# Designing a minibinder against a Thiotrichales nucleotidyltransferase domain

The target is a polymerase beta nucleotidyltransferase domain-containing protein from Thiotrichales.

Target sequence: MMNTETILTQLKQFKQQYAQQYHLKSLGIFGSHARHQATSSSDIDIFFETDTPNLLTTARLQQELTELLHCRVDLIRLRPSMNPKLKAHIISEAIYV

Starting binder: MLSEVEVARRRLERAKKVDNMSLADALEEAYEEVTSEEAREYIRQFARDNASKVREYLYFFNQ

Computed backbone of the complex, before any changes:
């Protein structure tokens, strides 16, 4: 199981290399890995922001992050047009890279 | 090469396995991002099929 610090290091490197390709304004984790409560079966909860949302690009990003981290990834796009309770929850535990 | 319907299906099935709020978010995100009426109808039907799970978390569909 990859620990939180290794996940953050990998995501930071991914963002540095691919932010332009995926139009990433932000990238980070939330959920059990951000809370240091993850188990070996925990998915990695990842959020991002972009000015150019695209469902196909988001799907490819999810697949590439899964391959990078060797773990299932739950990818959520932060945006003004989302449930405000969900957005507040993610922001409250977000660790940005 | 995947269609919008197939991409939407994969994202919605994935979110369904996470929790009800994640599914609701994925439904609204995907609906905003697809361009074809076929994909929009697919997403609407997915929402109807899961209405009891997602109703309290849907934001735009309740506006």
């Amino acid at each position: 199981m990859m620990n939180t610090e290794t996940i953050l290091t990998q995501l930071k490197q991914f963002k540095q290399q691919y932010a332009q390709q995926y139009h990433l304004k932000s990238l980070g984790i939330f959920g059990s890995h951000a809370r240091h409560q993850a188990t070996s079966s925990s998915d990695i909860d990842i959020f991002f922001e972009t000015d150019t949302p695209n469902l196909l690009t988001t799907a490819r990003l999810q697949q590439e992050l899964t391959e990078l981290l060797h773990c299932r990834v739950d990818l959520i796009r932060l945006r003004p047009s989302m449930n405000p309770k969900l957005k507040a929850h993610i922001i409250s535990e977000a660790i940005y890279v | 090469m995947l269609s919008e319907v197939e991409v939407a299906r994969r994202r919605l099935e994935r979110a369904k396995k996470v929790d009800n709020m994640s599914l609701a978010d994925a439904l609204e995100e995907a609906y905003e991002e697809v361009t074809s009426e076929e994909a929009r109808e697919y997403i609407r039907q997915f929402a109807r099929d899961n209405a009891s799970k997602v109703r309290e978390y849907l934001y735009f569909f309740n506006q």

Every structure here is a computed model of the two proteins together, and every binding outcome is a prediction rather than a measurement.

## Helix 2 and helix 1 against the target

Round 1 is D25E+E33R, and this variant is predicted to bind far less tightly than the incumbent, our starting design. The model cannot place it with confidence. On the binder's helix 2, Asp25 normally pairs with target Arg79 and rests on Leu86, while Glu33 lies against target Pro53 and Leu55, hydrogen-bonds to the Leu55 backbone and pairs with Arg77. Putting a positive charge beside Arg77 is the obvious suspect, though the longer acid at 25 may contribute.

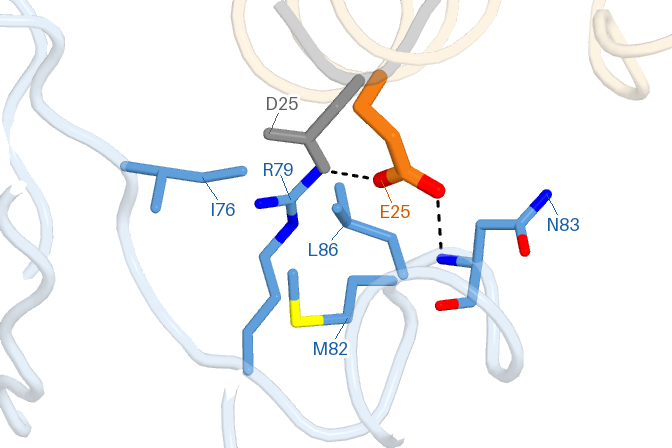
D25E, with the old side chain in gray, the new one in orange, and target residues including Arg79 and Leu86 in blue. Each close-up shows one of several predicted models, with close polar atoms joined by dashes; some don't hold up in repeat predictions, and the text doesn't count them.

In round 2, A8Y+R11I is predicted to be strongly unfavorable for binding, and again no reliable pose emerges. Both positions are on helix 1. Ala8 only grazes target Leu55, but Arg11 packs against it and hydrogen-bonds to target Gln62 and the Leu75 backbone. An isoleucine side chain cannot donate those bonds, and tyrosine may crowd the interface; we cannot separate the two effects.

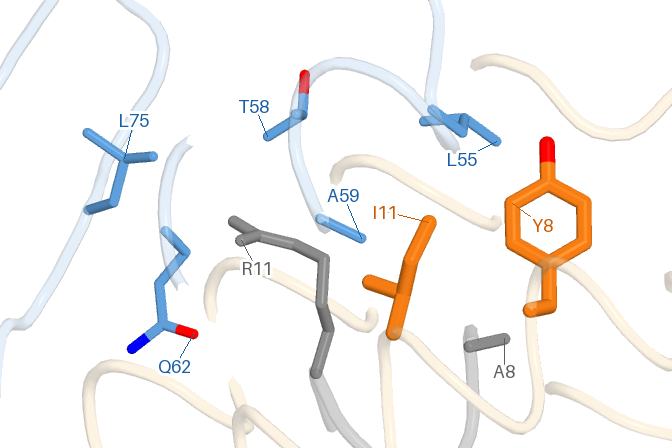
R11I and A8Y near target Leu55, Gln62 and Leu75.

With R11M in place for round 3, predicted binding falls. Methionine makes neither of the arginine's hydrogen bonds and only brushes target Leu55. Binder Glu29, Glu33 and Val34 pick up contacts, but Tyr57 and Tyr59 let go of the target's Asn83 loop. I infer that a long, greasy chain is no substitute for the guanidinium group here.

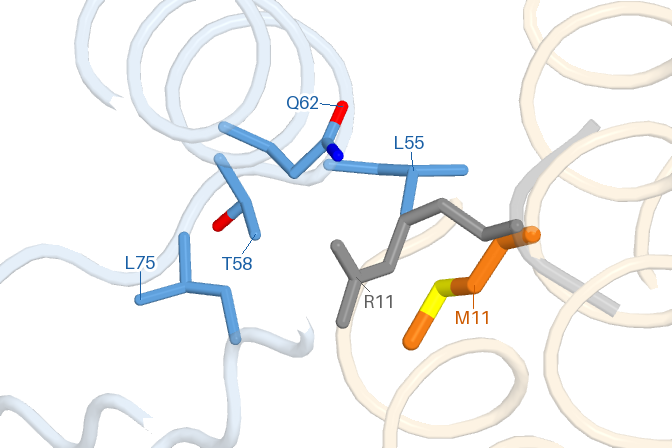
R11M beside target Leu55, Thr58, Gln62 and Leu75.

## The binder's outer positions and the Ser81–Asn83 loop

As for F46K in round 4, the modeled binder ends up binding much worse. Neither side chain at this helix 3 position keeps any contact with the target, yet binder Arg11 loses both hydrogen bonds. The contacts hardly explain so large a drop. Phe46 may help hold the binder's helices together, a job lysine would do poorly.

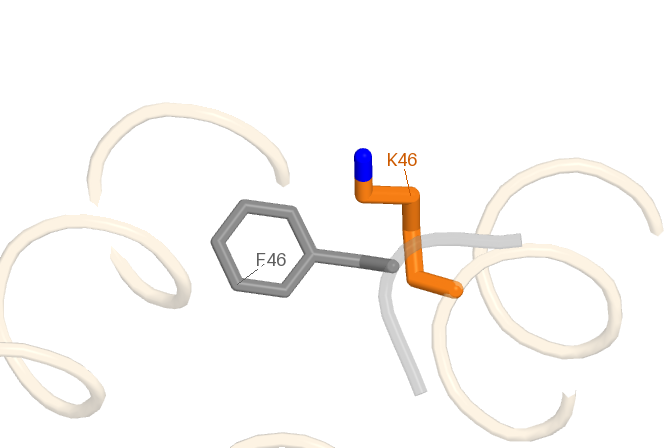
F46K, with no target residue close enough to be drawn.

If E28Q+T35Q is applied in round 5, binding is expected to go down. Binder Glu28 just reaches target Arg79, and the neutral glutamine instead hydrogen-bonds to the Ser81 backbone. Loop position 35 has no steady contact either way. Binder Arg11 again loses its hydrogen bonds, and Tyr59 leaves target Asn83. Removing an acid near an arginine could be costly, but neither swap is tested alone.

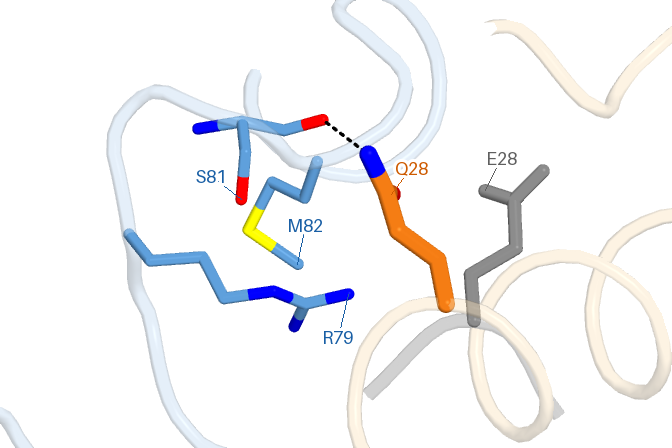
E28Q near target Arg79, Ser81 and Met82.

As a result of Y59V in round 6, predicted affinity decreases. Tyr59, in the binder's tail, lies against target Asn83 and Pro84, and the shorter valine finds no steady partner. Binder Glu4 and Glu28 gain contacts, while Arg11 and Glu32 lose hydrogen bonds. The ring probably supplies useful reach and packing surface in this pose.

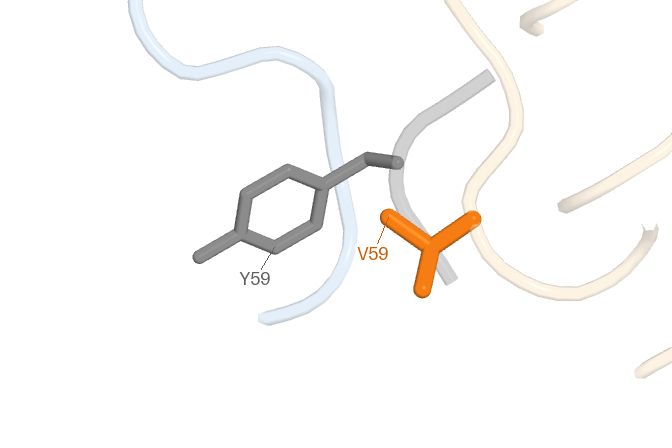
Y59V, with the old binder laid onto the new pose and no target residue close enough to be drawn.

## Around target Leu55 and Asp74

Round 7 brings E33M+Y57F, and the complex is predicted to be less tight than the incumbent's. Met33 still packs on target Pro53 and Leu55 and adds Asn54, but it gives up the Arg77 salt bridge and the bond to the Leu55 backbone. At binder position 57, a backbone bond to target Asn83 gives way to packing on Leu86. The whole pose shifts, pulling binder Arg14 off target Arg72 and Val73 and bringing binder Asp19 near the like-charged target Asp43. Packing alone seems insufficient at 33, although Phe57 may share the blame.

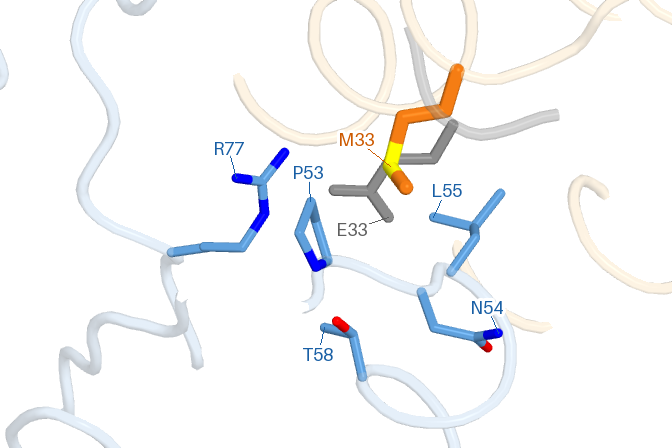
E33M among target Pro53, Asn54, Leu55, Thr58 and Arg77.

In round 8, V18I+R40K comes out as strongly unfavorable for predicted binding. On helix 1, Val18 packs against target Asp74, which isoleucine only skims. Position 40, on helix 3, has no steady target contact with either base. Binder Arg11, Arg14 and Tyr57 each lose a hydrogen bond, but nothing at the swapped sites explains why such conservative changes cost so much.

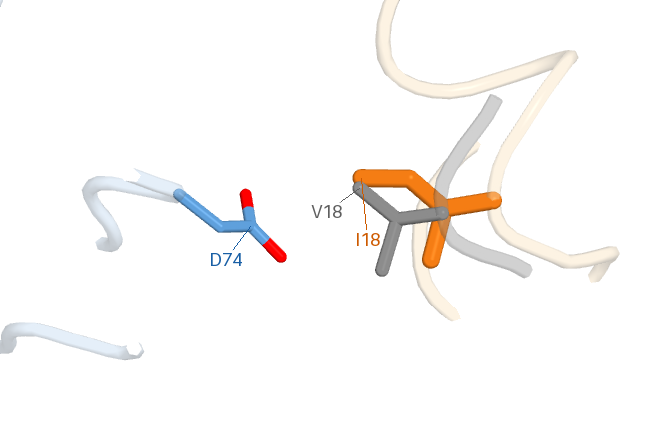
V18I beside target Asp74.

With R11K+R14I in round 9, computed binding falls. Binder Arg14 forms salt bridges with target Asp43 and Asp74, packs along Arg72 despite their shared charge, and hydrogen-bonds to the Val73 backbone. Isoleucine does none of this. Lys11 keeps its charge but makes neither of Arg11's hydrogen bonds and scarcely meets target Leu55. Leaving two target acids without their partner is a plausible cost, though both swaps remove contacts.

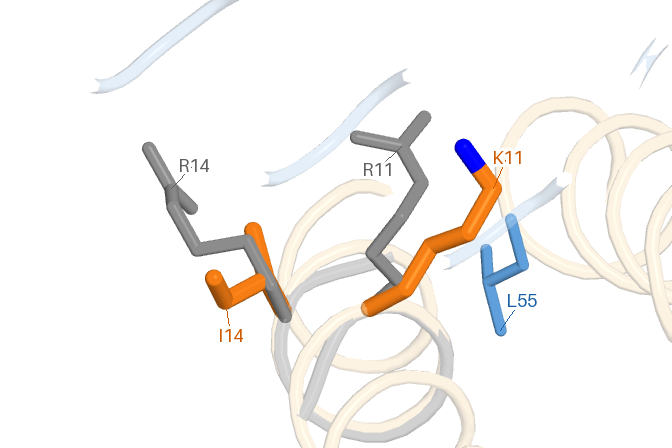
R14I and R11K with target Leu55, the old binder laid onto the new pose.

## Helix 2 and the loop that follows

As for M21H+E33Y in round 10, the binder is predicted to end up binding far worse, with no trustworthy pose to inspect. Binder Met21 normally offers a flexible, nonpolar surface to target Leu86, and histidine is stiffer and more polar. Tyrosine at 33 adds bulk and removes the charge facing target Arg77. Either could be responsible.

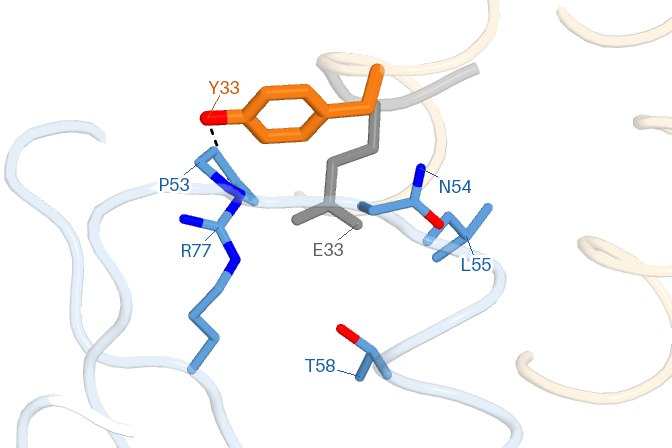
E33Y near target Pro53, Leu55 and Arg77.

If V34A+E41N is applied in round 11, binding is expected to go up, so this variant becomes the incumbent. Loop residue 34 only grazes target Leu55 before and after, and position 41 on helix 3 stays clear of the target. The gains are on helix 1, where binder Glu4 now packs on target Leu55 and Leu56, and Val7 reaches Ala59. Perhaps the swaps let the binder settle differently on this patch, though neither can be credited alone.

Notice that binder Arg11 loses both hydrogen bonds here too, and Glu33 loses its side-chain bond to the target Leu55 backbone. Those bonds are apparently dispensable, so their loss cannot by itself explain the earlier drops.

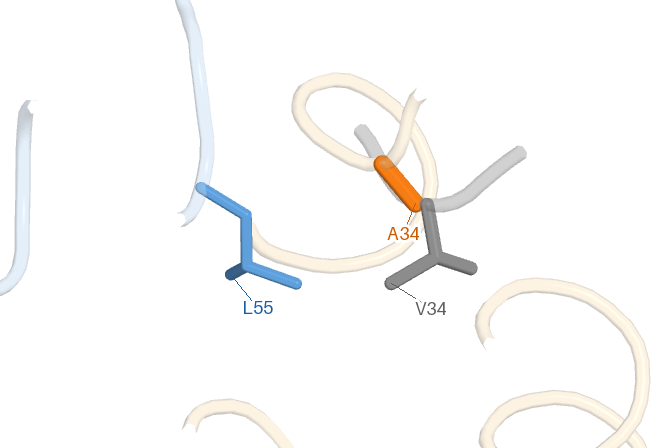
V34A beside target Leu55.

As a result of E32Y+E33H in round 12, predicted affinity decreases sharply and the pose becomes uncertain. In the incumbent, both glutamates pair with target Arg77. Glu33 also packs against target Pro53, Asn54, Leu55 and Arg77, hydrogen-bonds to Thr58, and makes a backbone-to-backbone bond with Leu55. Two rings in place of two acids probably spoil both fit and charge. Arginine, methionine, tyrosine and histidine at 33 have all fared worse, though always alongside another swap.

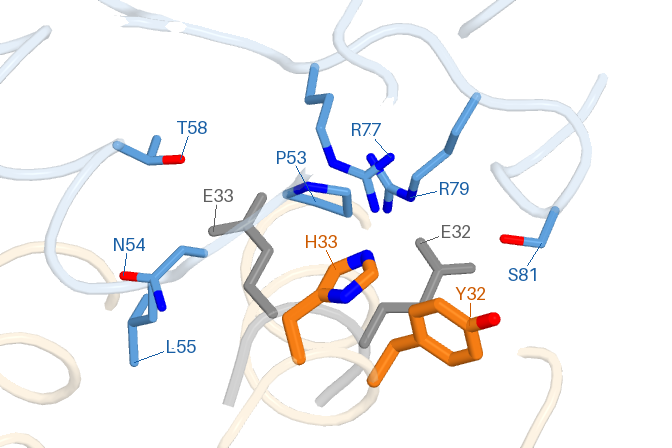
E33H and E32Y near target Leu55, Thr58, Arg77, Arg79 and Ser81.

## Helix 3

Round 13 is A47Y, and the variant is predicted to bind more tightly than the incumbent, which it replaces. Neither alanine nor tyrosine holds a contact with the target, and no contacts change elsewhere, so the interface offers no explanation. The ring might brace the binder's own fold, but that is a guess.

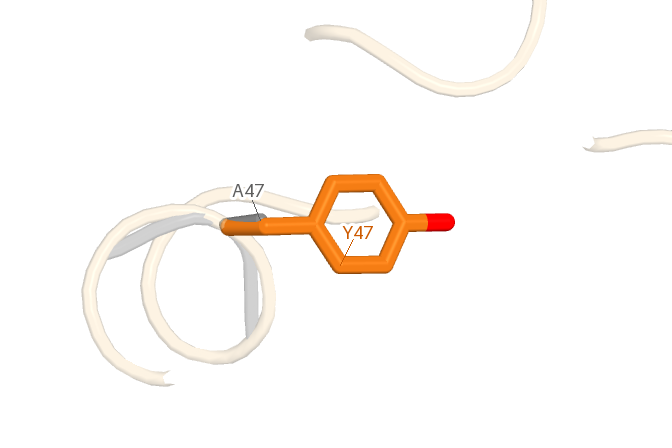
A47Y, with no target residue near enough to be drawn.

In round 14, A39V is predicted to be unfavorable for binding. Binder Ala39 has no steady target contact, whereas valine just reaches target Leu55. Meanwhile binder Glu4 leaves target Leu56, and Glu33 loses its backbone bond to Leu55. A branched side chain, which also suits a helix less well, may disturb how the binder sits on that leucine.

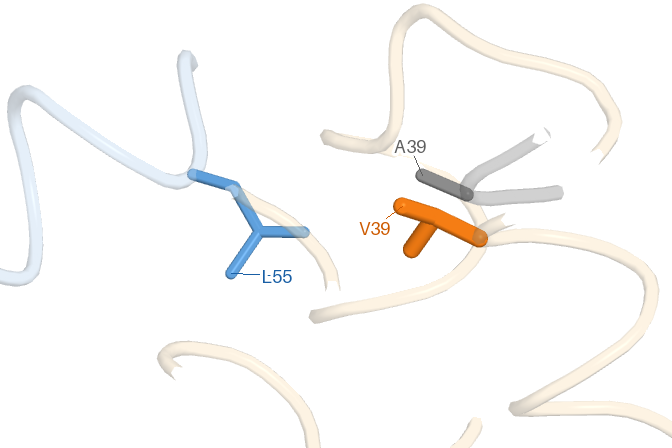
A39V beside target Leu55.

## Helix 1 and the Arg77–Arg79 patch

With V18I alone in round 15, predicted binding stays about level, and the incumbent keeps its valine. Val18 by now has no steady target contact, and isoleucine just brushes target Asp74. The acids on helix 2 trade partners: Glu29 and Glu32 gain salt bridges while Glu28 loses one. This tolerance casts suspicion on R40K in round 8, although the binder has changed since then.

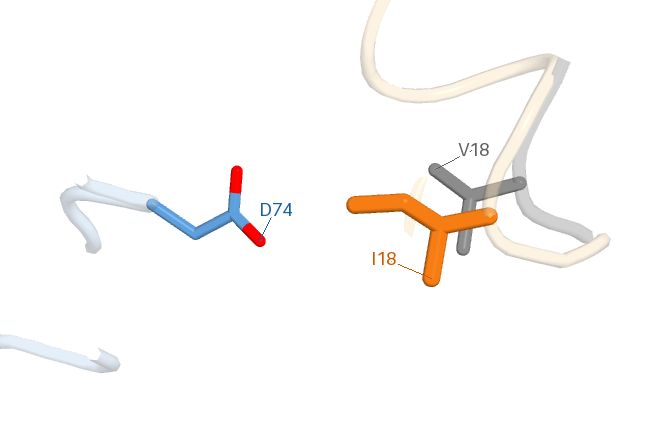
V18I next to target Asp74.

As for S3T+E29S in round 16, the binder ends up binding better in the model, and both swaps are carried forward. Position 3, near the N-terminus, only grazes target Leu56 with either residue. Glu29 was packing against target Arg77 and Arg79 and bonding to the Arg77 backbone; Ser29 makes just a hydrogen bond to Arg77 through its own backbone. Binder Glu32 gains a salt bridge to target Arg79 and a hydrogen bond to Ser81, while Glu28 loses its bond to that serine. The smaller residue may make room in a crowded cluster of acids, but Thr3 could also contribute.

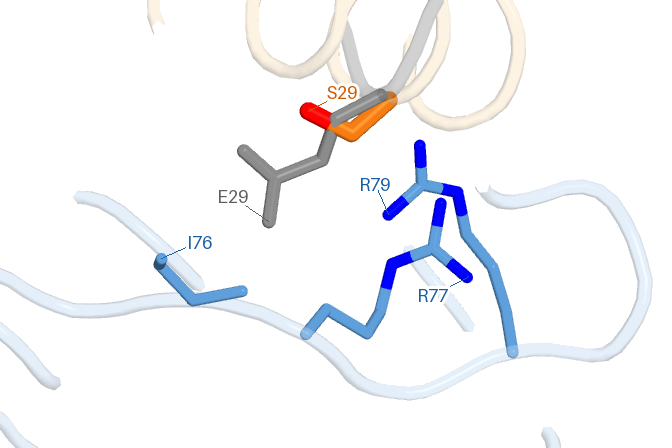
E29S beside target Ile76, Arg77 and Arg79.

If V7A+V18I is applied in round 17, binding is expected to stay roughly flat, and the incumbent stands. Binder Val7 packs against target Leu55, Leu56 and Ala59, all of which alanine meets only lightly. Ile18 now packs on target Asp74, and binder Arg11 on Thr58. Those gains may offset the lost packing, or Val7 may matter less than its contacts suggest.

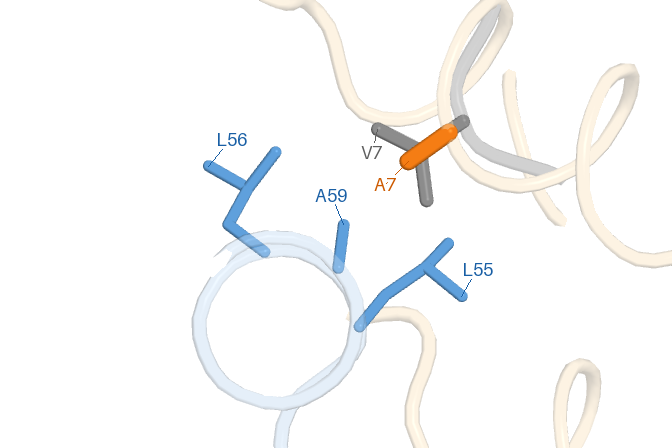
V7A facing target Leu55, Leu56 and Ala59.

## What the target wants

The best design overall is the round 16 variant, carrying S3T+E29S+V34A+E41N+A47Y. It is predicted to bind far better than the start, and its interface is modeled with confidence.

Final binder: MLTEVEVARRRLERAKKVDNMSLADALESAYEEATSEEARNYIRQFYRDNASKVREYLYFFNQ

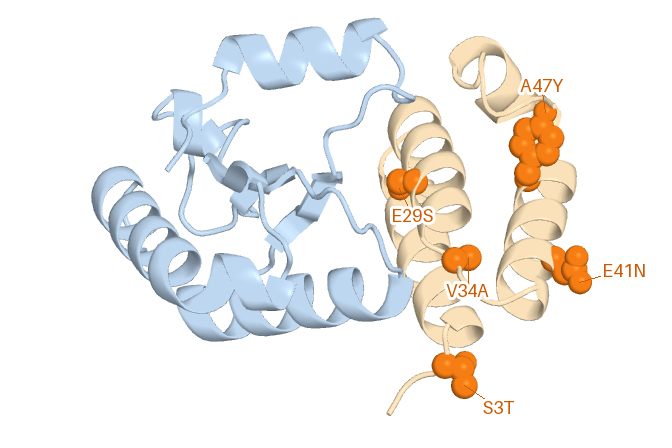
The whole final complex, with the target in pale blue, the binder in pale orange and the side chains that differ from the start as orange spheres.

The predictions favor a binder that matches two charged patches. Target Arg77 and Arg79 are met by binder Asp25, Glu28, Glu32 and Glu33, with Glu33 also fitting against the target's Pro53–Leu55 stretch and Thr58. More acid is not always better, since the best design has serine at 29. Target Asp43 and Asp74 are met by binder Arg14, whose long, positive side chain reaches both.

Nonpolar packing completes the interface: binder Val7 and Glu4 lie against target Leu55 and Leu56, and binder Met21 against target Asn83 and Leu86. Position 18 accepts valine or isoleucine, and alanine at 7 is tolerated alongside Ile18. The models also favor Ala34 with Asn41, Thr3 with Ser29, and Tyr47, although only Ser29 among these holds a firm target contact.

The predictions argue against a base, a ring or a purely nonpolar residue at 33, and against removing the other charges facing these patches, with the caveat that this evidence comes from paired swaps. Single swaps argue against methionine at 11, valine at 39 or 59, and especially lysine at 46, so even a position that never touches the target needs care.